Antibody Fv substitutions against an ArsR family regulator

The starting design is an antibody Fv modelled against a mostly helical surface of a DNA-binding ArsR family transcriptional regulator from Gammaproteobacteria. All structures and binding outcomes here are computed, and none comes from an assay.

Target: MKRQTAINAFAALAHDVRLGIFQRLVEAGPAGMAAGRIADKLAISPSSLTFHIAHLERAGLVHSRREGRSIIYSADFGAMGSLVDFLTDKCCGGQPEVCRDLGRKQHKAS

Starting design: VH: EVQLVESGGGLVQPGGSLRLSCAASGFTIGYYVIHWVRQAPGKGLEWVARINPSEGSTRYADSVKGRFTISADTSKNTAYLQMNSLRAEDTAVYYCSRTDPVYNRALDVWGQGTLVTVSS VL: DIQMTQSPSSLSASVGDRVTITCRASQDIYIFVAWYQQKPGKAPKLLIYSASSLRSGVPSRFSGSRSGTDFTLTISSLQPEDFATYYCQQDLSAPWTFGQGTKVEIK

Modelled complex:
Amino acid sequence: MKRQTAINAFAALAHDVRLGIFQRLVEAGPAGMAAGRIADKLAISPSSLTFHIAHLERAGLVHSRREGRSIIYSADFGAMGSLVDFLTDKCCGGQPEVCRDLGRKQHKAS
Amino acid sequence: EVQLVESGGGLVQPGGSLRLSCAASGFTIGYYVIHWVRQAPGKGLEWVARINPSEGSTRYADSVKGRFTISADTSKNTAYLQMNSLRAEDTAVYYCSRTDPVYNRALDVWGQGTLVTVSS
Amino acid sequence: DIQMTQSPSSLSASVGDRVTITCRASQDIYIFVAWYQQKPGKAPKLLIYSASSLRSGVPSRFSGSRSGTDFTLTISSLQPEDFATYYCQQDLSAPWTFGQGTKVEIK
Repeated sequence: MKRQTAINAFAALAHDVRLGIFQRLVEAGPAGMAAGRIADKLAISPSSLTFHIAHLERAGLVHSRREGRSIIYSADFGAMGSLVDFLTDKCCGGQPEVCRDLGRKQHKAS
Repeated sequence: EVQLVESGGGLVQPGGSLRLSCAASGFTIGYYVIHWVRQAPGKGLEWVARINPSEGSTRYADSVKGRFTISADTSKNTAYLQMNSLRAEDTAVYYCSRTDPVYNRALDVWGQGTLVTVSS
Repeated sequence: DIQMTQSPSSLSASVGDRVTITCRASQDIYIFVAWYQQKPGKAPKLLIYSASSLRSGVPSRFSGSRSGTDFTLTISSLQPEDFATYYCQQDLSAPWTFGQGTKVEIK
């Protein structure tokens, strides 16, 4: 992952609404969640949802698809994994054993 | 310590008005969604209204739409429920509570409740 | 609007009994269900969120599960302090709605 791509992803996540959106979509898994349900869960307007989720899409963190009349949003788990890999690249002074447990525990605990 | 404290309940005549306060301590209400939930004597829980203070977004139960207004003052770390055109069926203990939209932990903190009695 | 149909309305049980309370959602709500305990004259207390996640400090004898639109609260071995009224609630879509409650009483 390029450095600028990682910066853009962190900038997109650095907002209460966008972090909430992303975490709800991570919870929903690959099936995702309908836009209206995301807005209701976060107690935000449809226009606020549209504004914020577009930032996440531009950063490559979220995808959309149509299912009938609904727009379904999903987290990009590949992009999420790449971002984690970027953060942990050469982590802990080049001592892989320190970083190994961190990634494994967080992944399994969720 | 994370707390919510309701105040402003009391006895009021039908058609009257009352304003409830929900004062928060130990956290900043701007990062949460604040709810009012009521319970009539001997009855179950009924969700009334919510506000997201950072967005200004509000929603109301159909039973109170047009009569009740939820608001928040983040500088005072307090939410309010303005209740107008009160009816006997609005008699209940009113709880305020919060949800965390980021960590999804349901109504995780509740106040002690304040009693509103609407009676002639 | 999403209805939460809770059963039974009441039950009598003895200390040590396994108690099961159920809720059915009128539509798919995924895991967005919470369970609350309420004792007389007290505010409700969150037990379970996201269908099965135990709130910190809640005893491990409480558990929650999901099967489609059916949600279950289980108390594996009822204790004296567990005699209370229990409510399920959906928190996916406004208006947020509660089940009617289940009163757990001493037999």

HC and LC mark the antibody's heavy and light chains, and residues without either label belong to the target. Numbering runs sequentially along each chain.

HC CDR2 lies along the target's Ala43 and Ile44, while HC CDR3 reaches Leu19, Arg24, Glu27 and Lys41. The LC loops cover Ala28, Met33, Arg37 and Asp40, and also meet Glu27 and Lys41. Each candidate is compared with the parent, the best design so far.

1. The first candidate combines HC glutamate 55 to glutamine, HC asparagine 104 to glutamate and LC tyrosine 30 to arginine, giving a large predicted affinity loss. In the parent, HC Glu55 hydrogen-bonds to Ser48, HC Asn104 to Glu27 and Lys41, and LC Tyr30 to the Glu27 backbone. The candidate cannot be placed reliably, and no single substitution can be blamed.

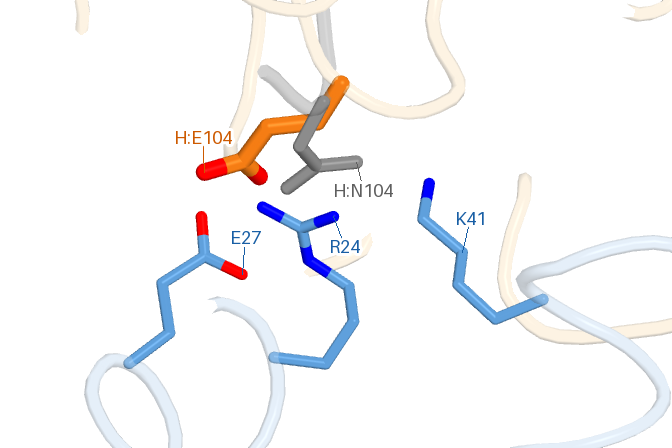
HC asparagine 104 to glutamate, overlaid on the parent's pose near Arg24, Glu27 and Lys41, with the old side chain gray, the new one orange and target residues blue. These views use one predicted model apiece and draw its polar contacts as dashes; the text follows the consensus of the predictions, so the two can differ.

2. For HC asparagine 52 to isoleucine, the expected consequence for complex formation is a loss. The parent's amide hydrogen-bonds to the backbone of Leu42 and Ala43, which a hydrocarbon side chain cannot do. That is the likely cause, though there is no dependable model of the new complex.

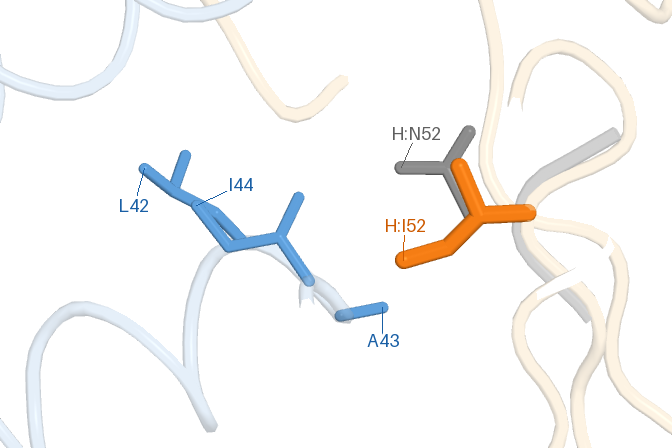
HC asparagine 52 to isoleucine, overlaid on the parent's pose beside Leu42, Ala43 and Ile44.

3. HC tyrosine 103 to valine, LC tyrosine 30 to lysine and LC phenylalanine 32 to valine are together predicted to be strongly affinity-lowering. HC Tyr103 only grazes the target, but LC Tyr30 rests against Ala28 and LC Phe32 against Met33 and Lys41. Removing both LC rings may strip away useful surface, although the binding geometry is unresolved.

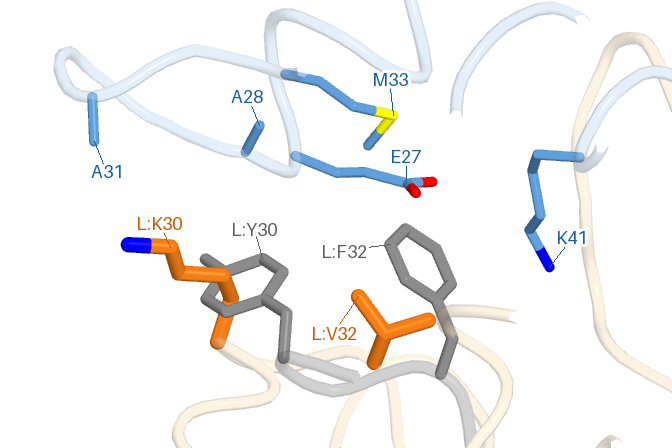
LC phenylalanine 32 to valine and LC tyrosine 30 to lysine, with Glu27, Ala28, Met33 and Lys41.

4. LC tyrosine 30 to lysine alone gives a large drop in predicted affinity. No trustworthy pose emerges, but this substitution is evidently damaging without the other two. A flexible, charged chain is probably a poor replacement for the ring against Ala28, even with acidic Glu27 nearby.

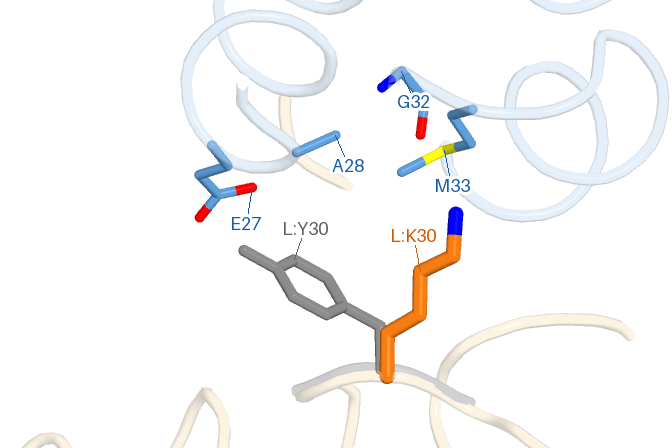
LC tyrosine 30 to lysine, overlaid on the parent's pose near Glu27, Ala28, Gly32 and Met33.

5. With LC aspartate 91 to glycine, modelled complex formation suffers badly. The aspartate holds Lys41 through a salt bridge and a backbone hydrogen bond. Glycine removes the charge and may loosen the loop, but the placement is too uncertain to tell which matters.

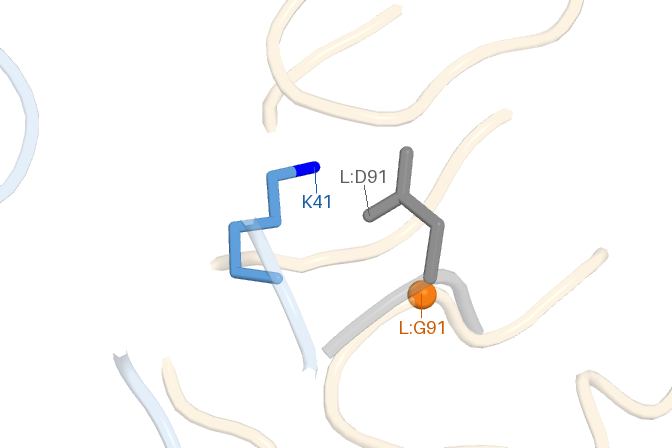
LC aspartate 91 to glycine, overlaid on the parent's pose at Lys41.

6. HC asparagine 104 to aspartate is predicted to be strongly affinity-enhancing. Hydrogen bonds to Glu27 and Lys41 give way to salt bridges with Arg24 and Lys41, in a side chain of almost the same shape. Pairing with these basic residues apparently outweighs the like charge of nearby Glu27. Elsewhere, LC Tyr30 gains contacts with Gly32 and Met33, while HC CDR2 loses some bonds to the target backbone. This candidate becomes the parent.

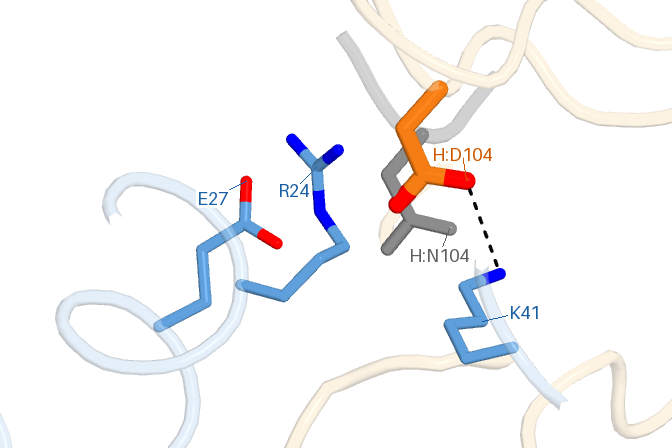
HC asparagine 104 to aspartate among Arg24, Glu27 and Lys41.

7. LC tyrosine 30 to lysine, on this new parent, yields a large predicted affinity loss. The lysine keeps the Ala28 contact and the hydrogen bond to the Gly32 backbone, but loses Met33, and LC Ser93 lets go of Asp40. This suggests that hydrogen bonding cannot replace the ring's broad surface.

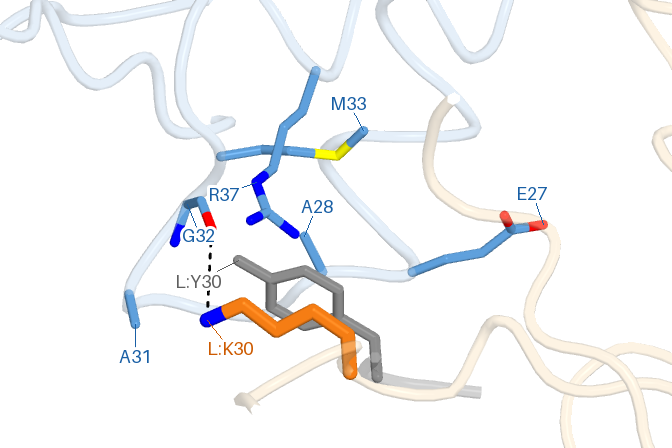
LC tyrosine 30 to lysine, with Ala28, Gly32, Met33 and neighboring target residues.

8. For LC phenylalanine 32 to tyrosine, the computed effect on complex formation is a gain. The ring still lies against Arg24, Glu27, Met33 and Lys41, and the added hydroxyl hydrogen-bonds to Glu27. Adding a polar bond without sacrificing packing probably explains the benefit, and the substitution is carried forward.

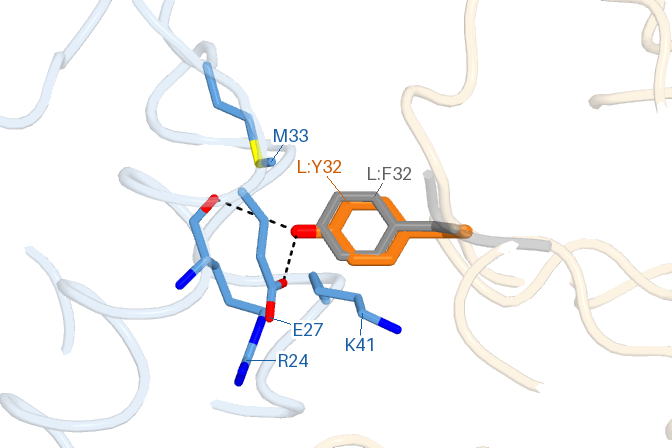
LC phenylalanine 32 to tyrosine, with Arg24, Glu27, Met33 and Lys41.

9. HC glutamate 55 to tyrosine is modelled as sharply affinity-lowering. The glutamate leans on Ile44 and hydrogen-bonds to Ser48. A rigid ring may be unable to reproduce that arrangement, though no reliable complex is available to check.

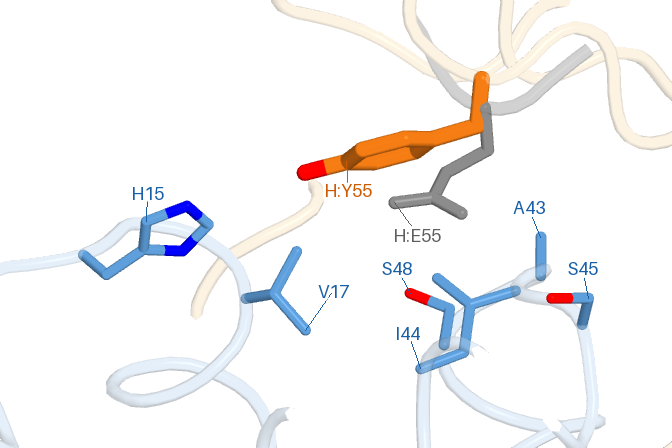
HC glutamate 55 to tyrosine, overlaid on the parent's pose near Val17, Ile44 and Ser48.

10. HC valine 33 to isoleucine lowers predicted affinity. The larger side chain keeps Ala43 and also reaches Leu42, but LC Tyr30 loses Met33 and LC Tyr32 loses Arg24. The extra bulk may shift how the Fv sits, although other contacts are gained and the cause is unclear.

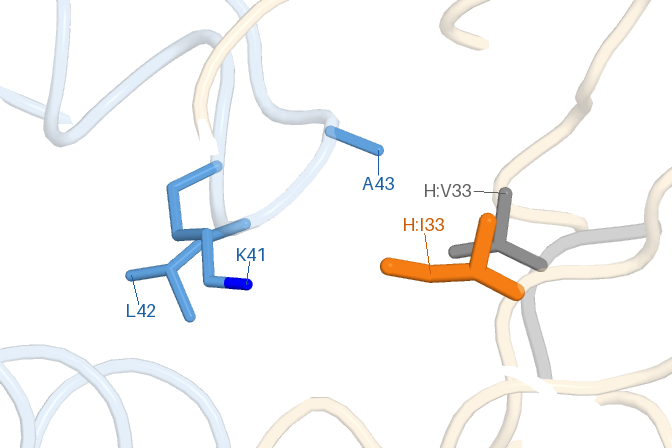
HC valine 33 to isoleucine beside Lys41, Leu42 and Ala43.

11. Combining HC serine 57 to valine, HC tyrosine 103 to leucine and LC leucine 92 to aspartate is expected to improve complex formation. HC Val57 settles against Ala43, Ile44 and Ser45, where serine made little contact. LC Asp92 trades packing against Met33 and Arg37 for a salt bridge with Arg37, while HC Leu103 stays peripheral. LC Gln27 and LC Asp28 lose their bonds to Arg37, and LC Tyr30 switches from the Gly32 backbone to that of Glu27. The new packing and charge pair are both plausible contributors, but neither is isolated. All three substitutions enter the parent.

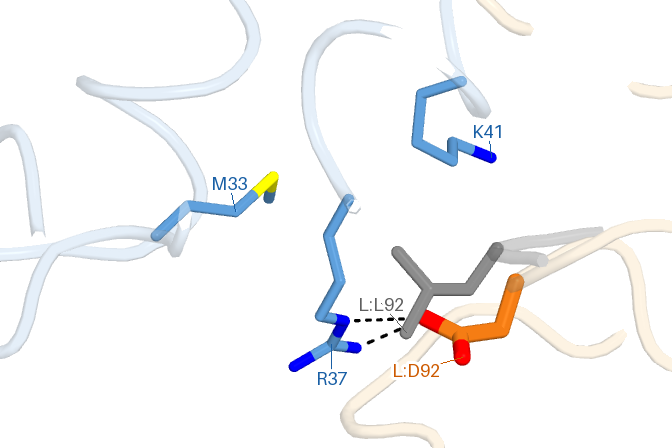
LC leucine 92 to aspartate, with Met33, Arg37 and Lys41.

12. HC glutamate 55 to tryptophan, HC arginine 59 to glutamine and LC tyrosine 30 to phenylalanine are jointly predicted to be affinity-lowering. HC Trp55 keeps Ile44 and adds Val17 but gives up the Ser48 hydrogen bond. LC Phe30 keeps its packing but cannot bond to the Glu27 backbone. HC position 59 only brushes Asp40 either way, so the missing hydrogen bonds are the likelier explanation.

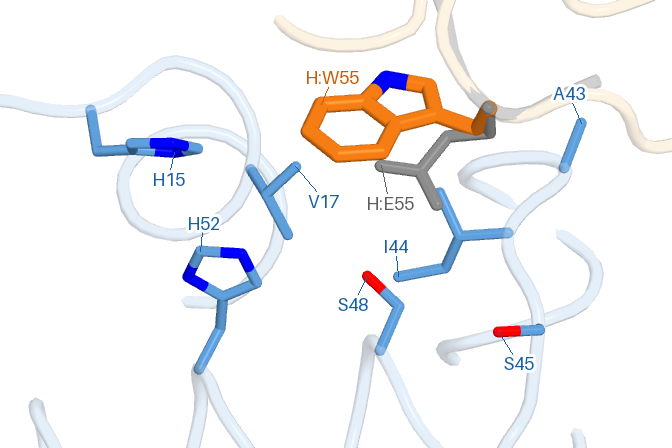
HC glutamate 55 to tryptophan, with Val17, Ile44, Ser48 and neighboring target residues.

13. HC leucine 103 to lysine, LC tyrosine 32 to glutamate and LC serine 93 to proline produce a large predicted affinity loss. LC Glu32 forms a salt bridge with Lys41 but abandons Met33 and the Glu27 hydrogen bond. The other two positions remain marginal contacts. Nearby, LC Tyr30 and LC Asp91 lose hydrogen bonds, and LC Asp92 sits near the like-charged Asp40. Either the missing ring or proline's backbone constraint could be unsettling these loops.

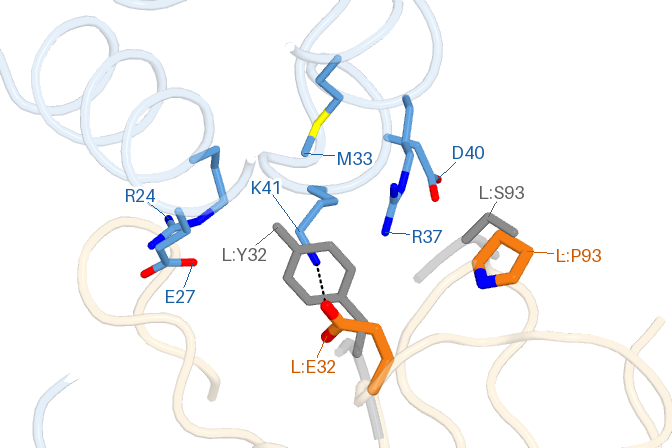
LC tyrosine 32 to glutamate and LC serine 93 to proline, with Glu27, Met33, Asp40 and Lys41.

14. For LC tyrosine 32 to phenylalanine, the modelled consequence for complex formation is a loss. The ring stays against Met33 and Lys41 and touches Glu27, but the hydrogen bond disappears, and LC Tyr30 slips off Ala28. This reversal of candidate 8 supports the inference that the hydroxyl matters.

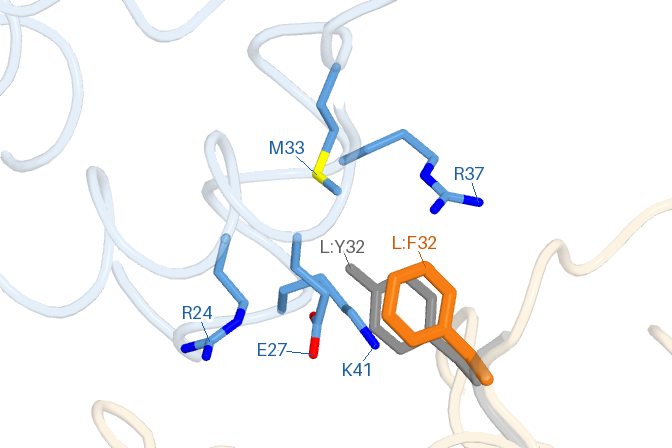
LC tyrosine 32 to phenylalanine, with Glu27, Met33 and Lys41.

15. HC arginine 59 to lysine, HC leucine 103 to tryptophan and LC tyrosine 32 to aspartate are computed to be affinity-lowering as a set. HC Lys59 pairs with Asp40, HC Trp103 reaches Leu19, and LC Asp32 pairs with Lys41. However, the tyrosine's Glu27 and Met33 contacts vanish, HC Val102 loses Leu19, and HC Arg105 comes close to the like-charged Arg24. New salt bridges do not appear to cover those costs.

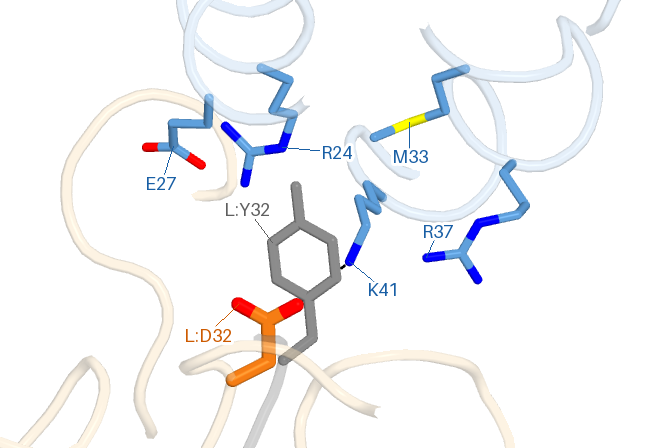
LC tyrosine 32 to aspartate, with Arg24, Glu27, Met33 and Lys41.

16. HC asparagine 52 to tryptophan, LC isoleucine 29 to threonine and LC tyrosine 32 to leucine bring a large fall in predicted affinity. LC Ile29 has no stable target contact, but the other substitutions remove the side chains that bond to the Leu42 and Ala43 backbone and to Glu27. Either could be responsible, and the model settles on no convincing arrangement.

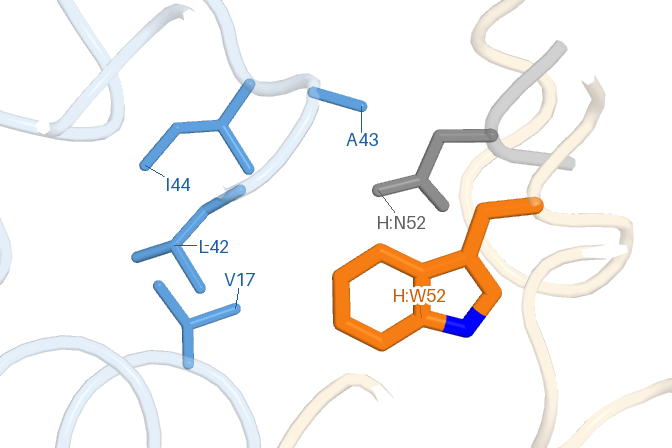
HC asparagine 52 to tryptophan, overlaid on the parent's pose near Val17, Leu42, Ala43 and Ile44.

The best design overall is candidate 11, which differs from the start by HC Val57, HC Leu103, HC Asp104, LC Tyr32 and LC Asp92. Its predicted binding is far better than the starting design's, and its interface is modelled with confidence.

Final design: VH: EVQLVESGGGLVQPGGSLRLSCAASGFTIGYYVIHWVRQAPGKGLEWVARINPSEGVTRYADSVKGRFTISADTSKNTAYLQMNSLRAEDTAVYYCSRTDPVLDRALDVWGQGTLVTVSS VL: DIQMTQSPSSLSASVGDRVTITCRASQDIYIYVAWYQQKPGKAPKLLIYSASSLRSGVPSRFSGSRSGTDFTLTISSLQPEDFATYYCQQDDSAPWTFGQGTKVEIK

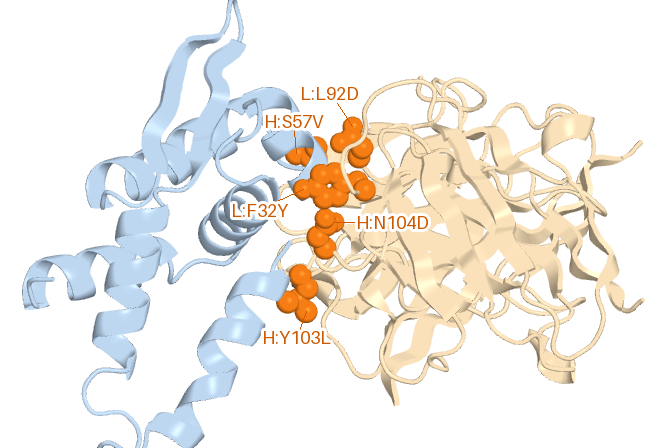
The whole final complex, with the target pale blue, the binder pale orange and side chains that differ from the start as orange spheres.

For this target, the predictions favor short acidic side chains facing its basic residues. The clearest case is HC Asp104 between Arg24 and Lys41. LC Asp91 is worth keeping beside Lys41, and LC Asp92 seems to suit Arg37, though it appears only in combination. Around Glu27, Ala28 and Met33, they favor tyrosines at LC 30 and 32, which supply both a ring and a hydrogen bond.

Along Leu42 to Ser48, the models prefer the hydrogen bonding of HC Asn52 and HC Glu55, with compact valines at HC 33 and probably HC 57. The final interface also uses HC Arg50 against Asp40, and the backbone of HC Pro101 and HC Val102 against Arg24, all left unvaried. The predictions argue against trading the LC tyrosines for charged residues, deleting the LC 91 side chain, enlarging HC 33, or putting bulky hydrophobic groups at HC 52 or 55, even where a new contact looks available.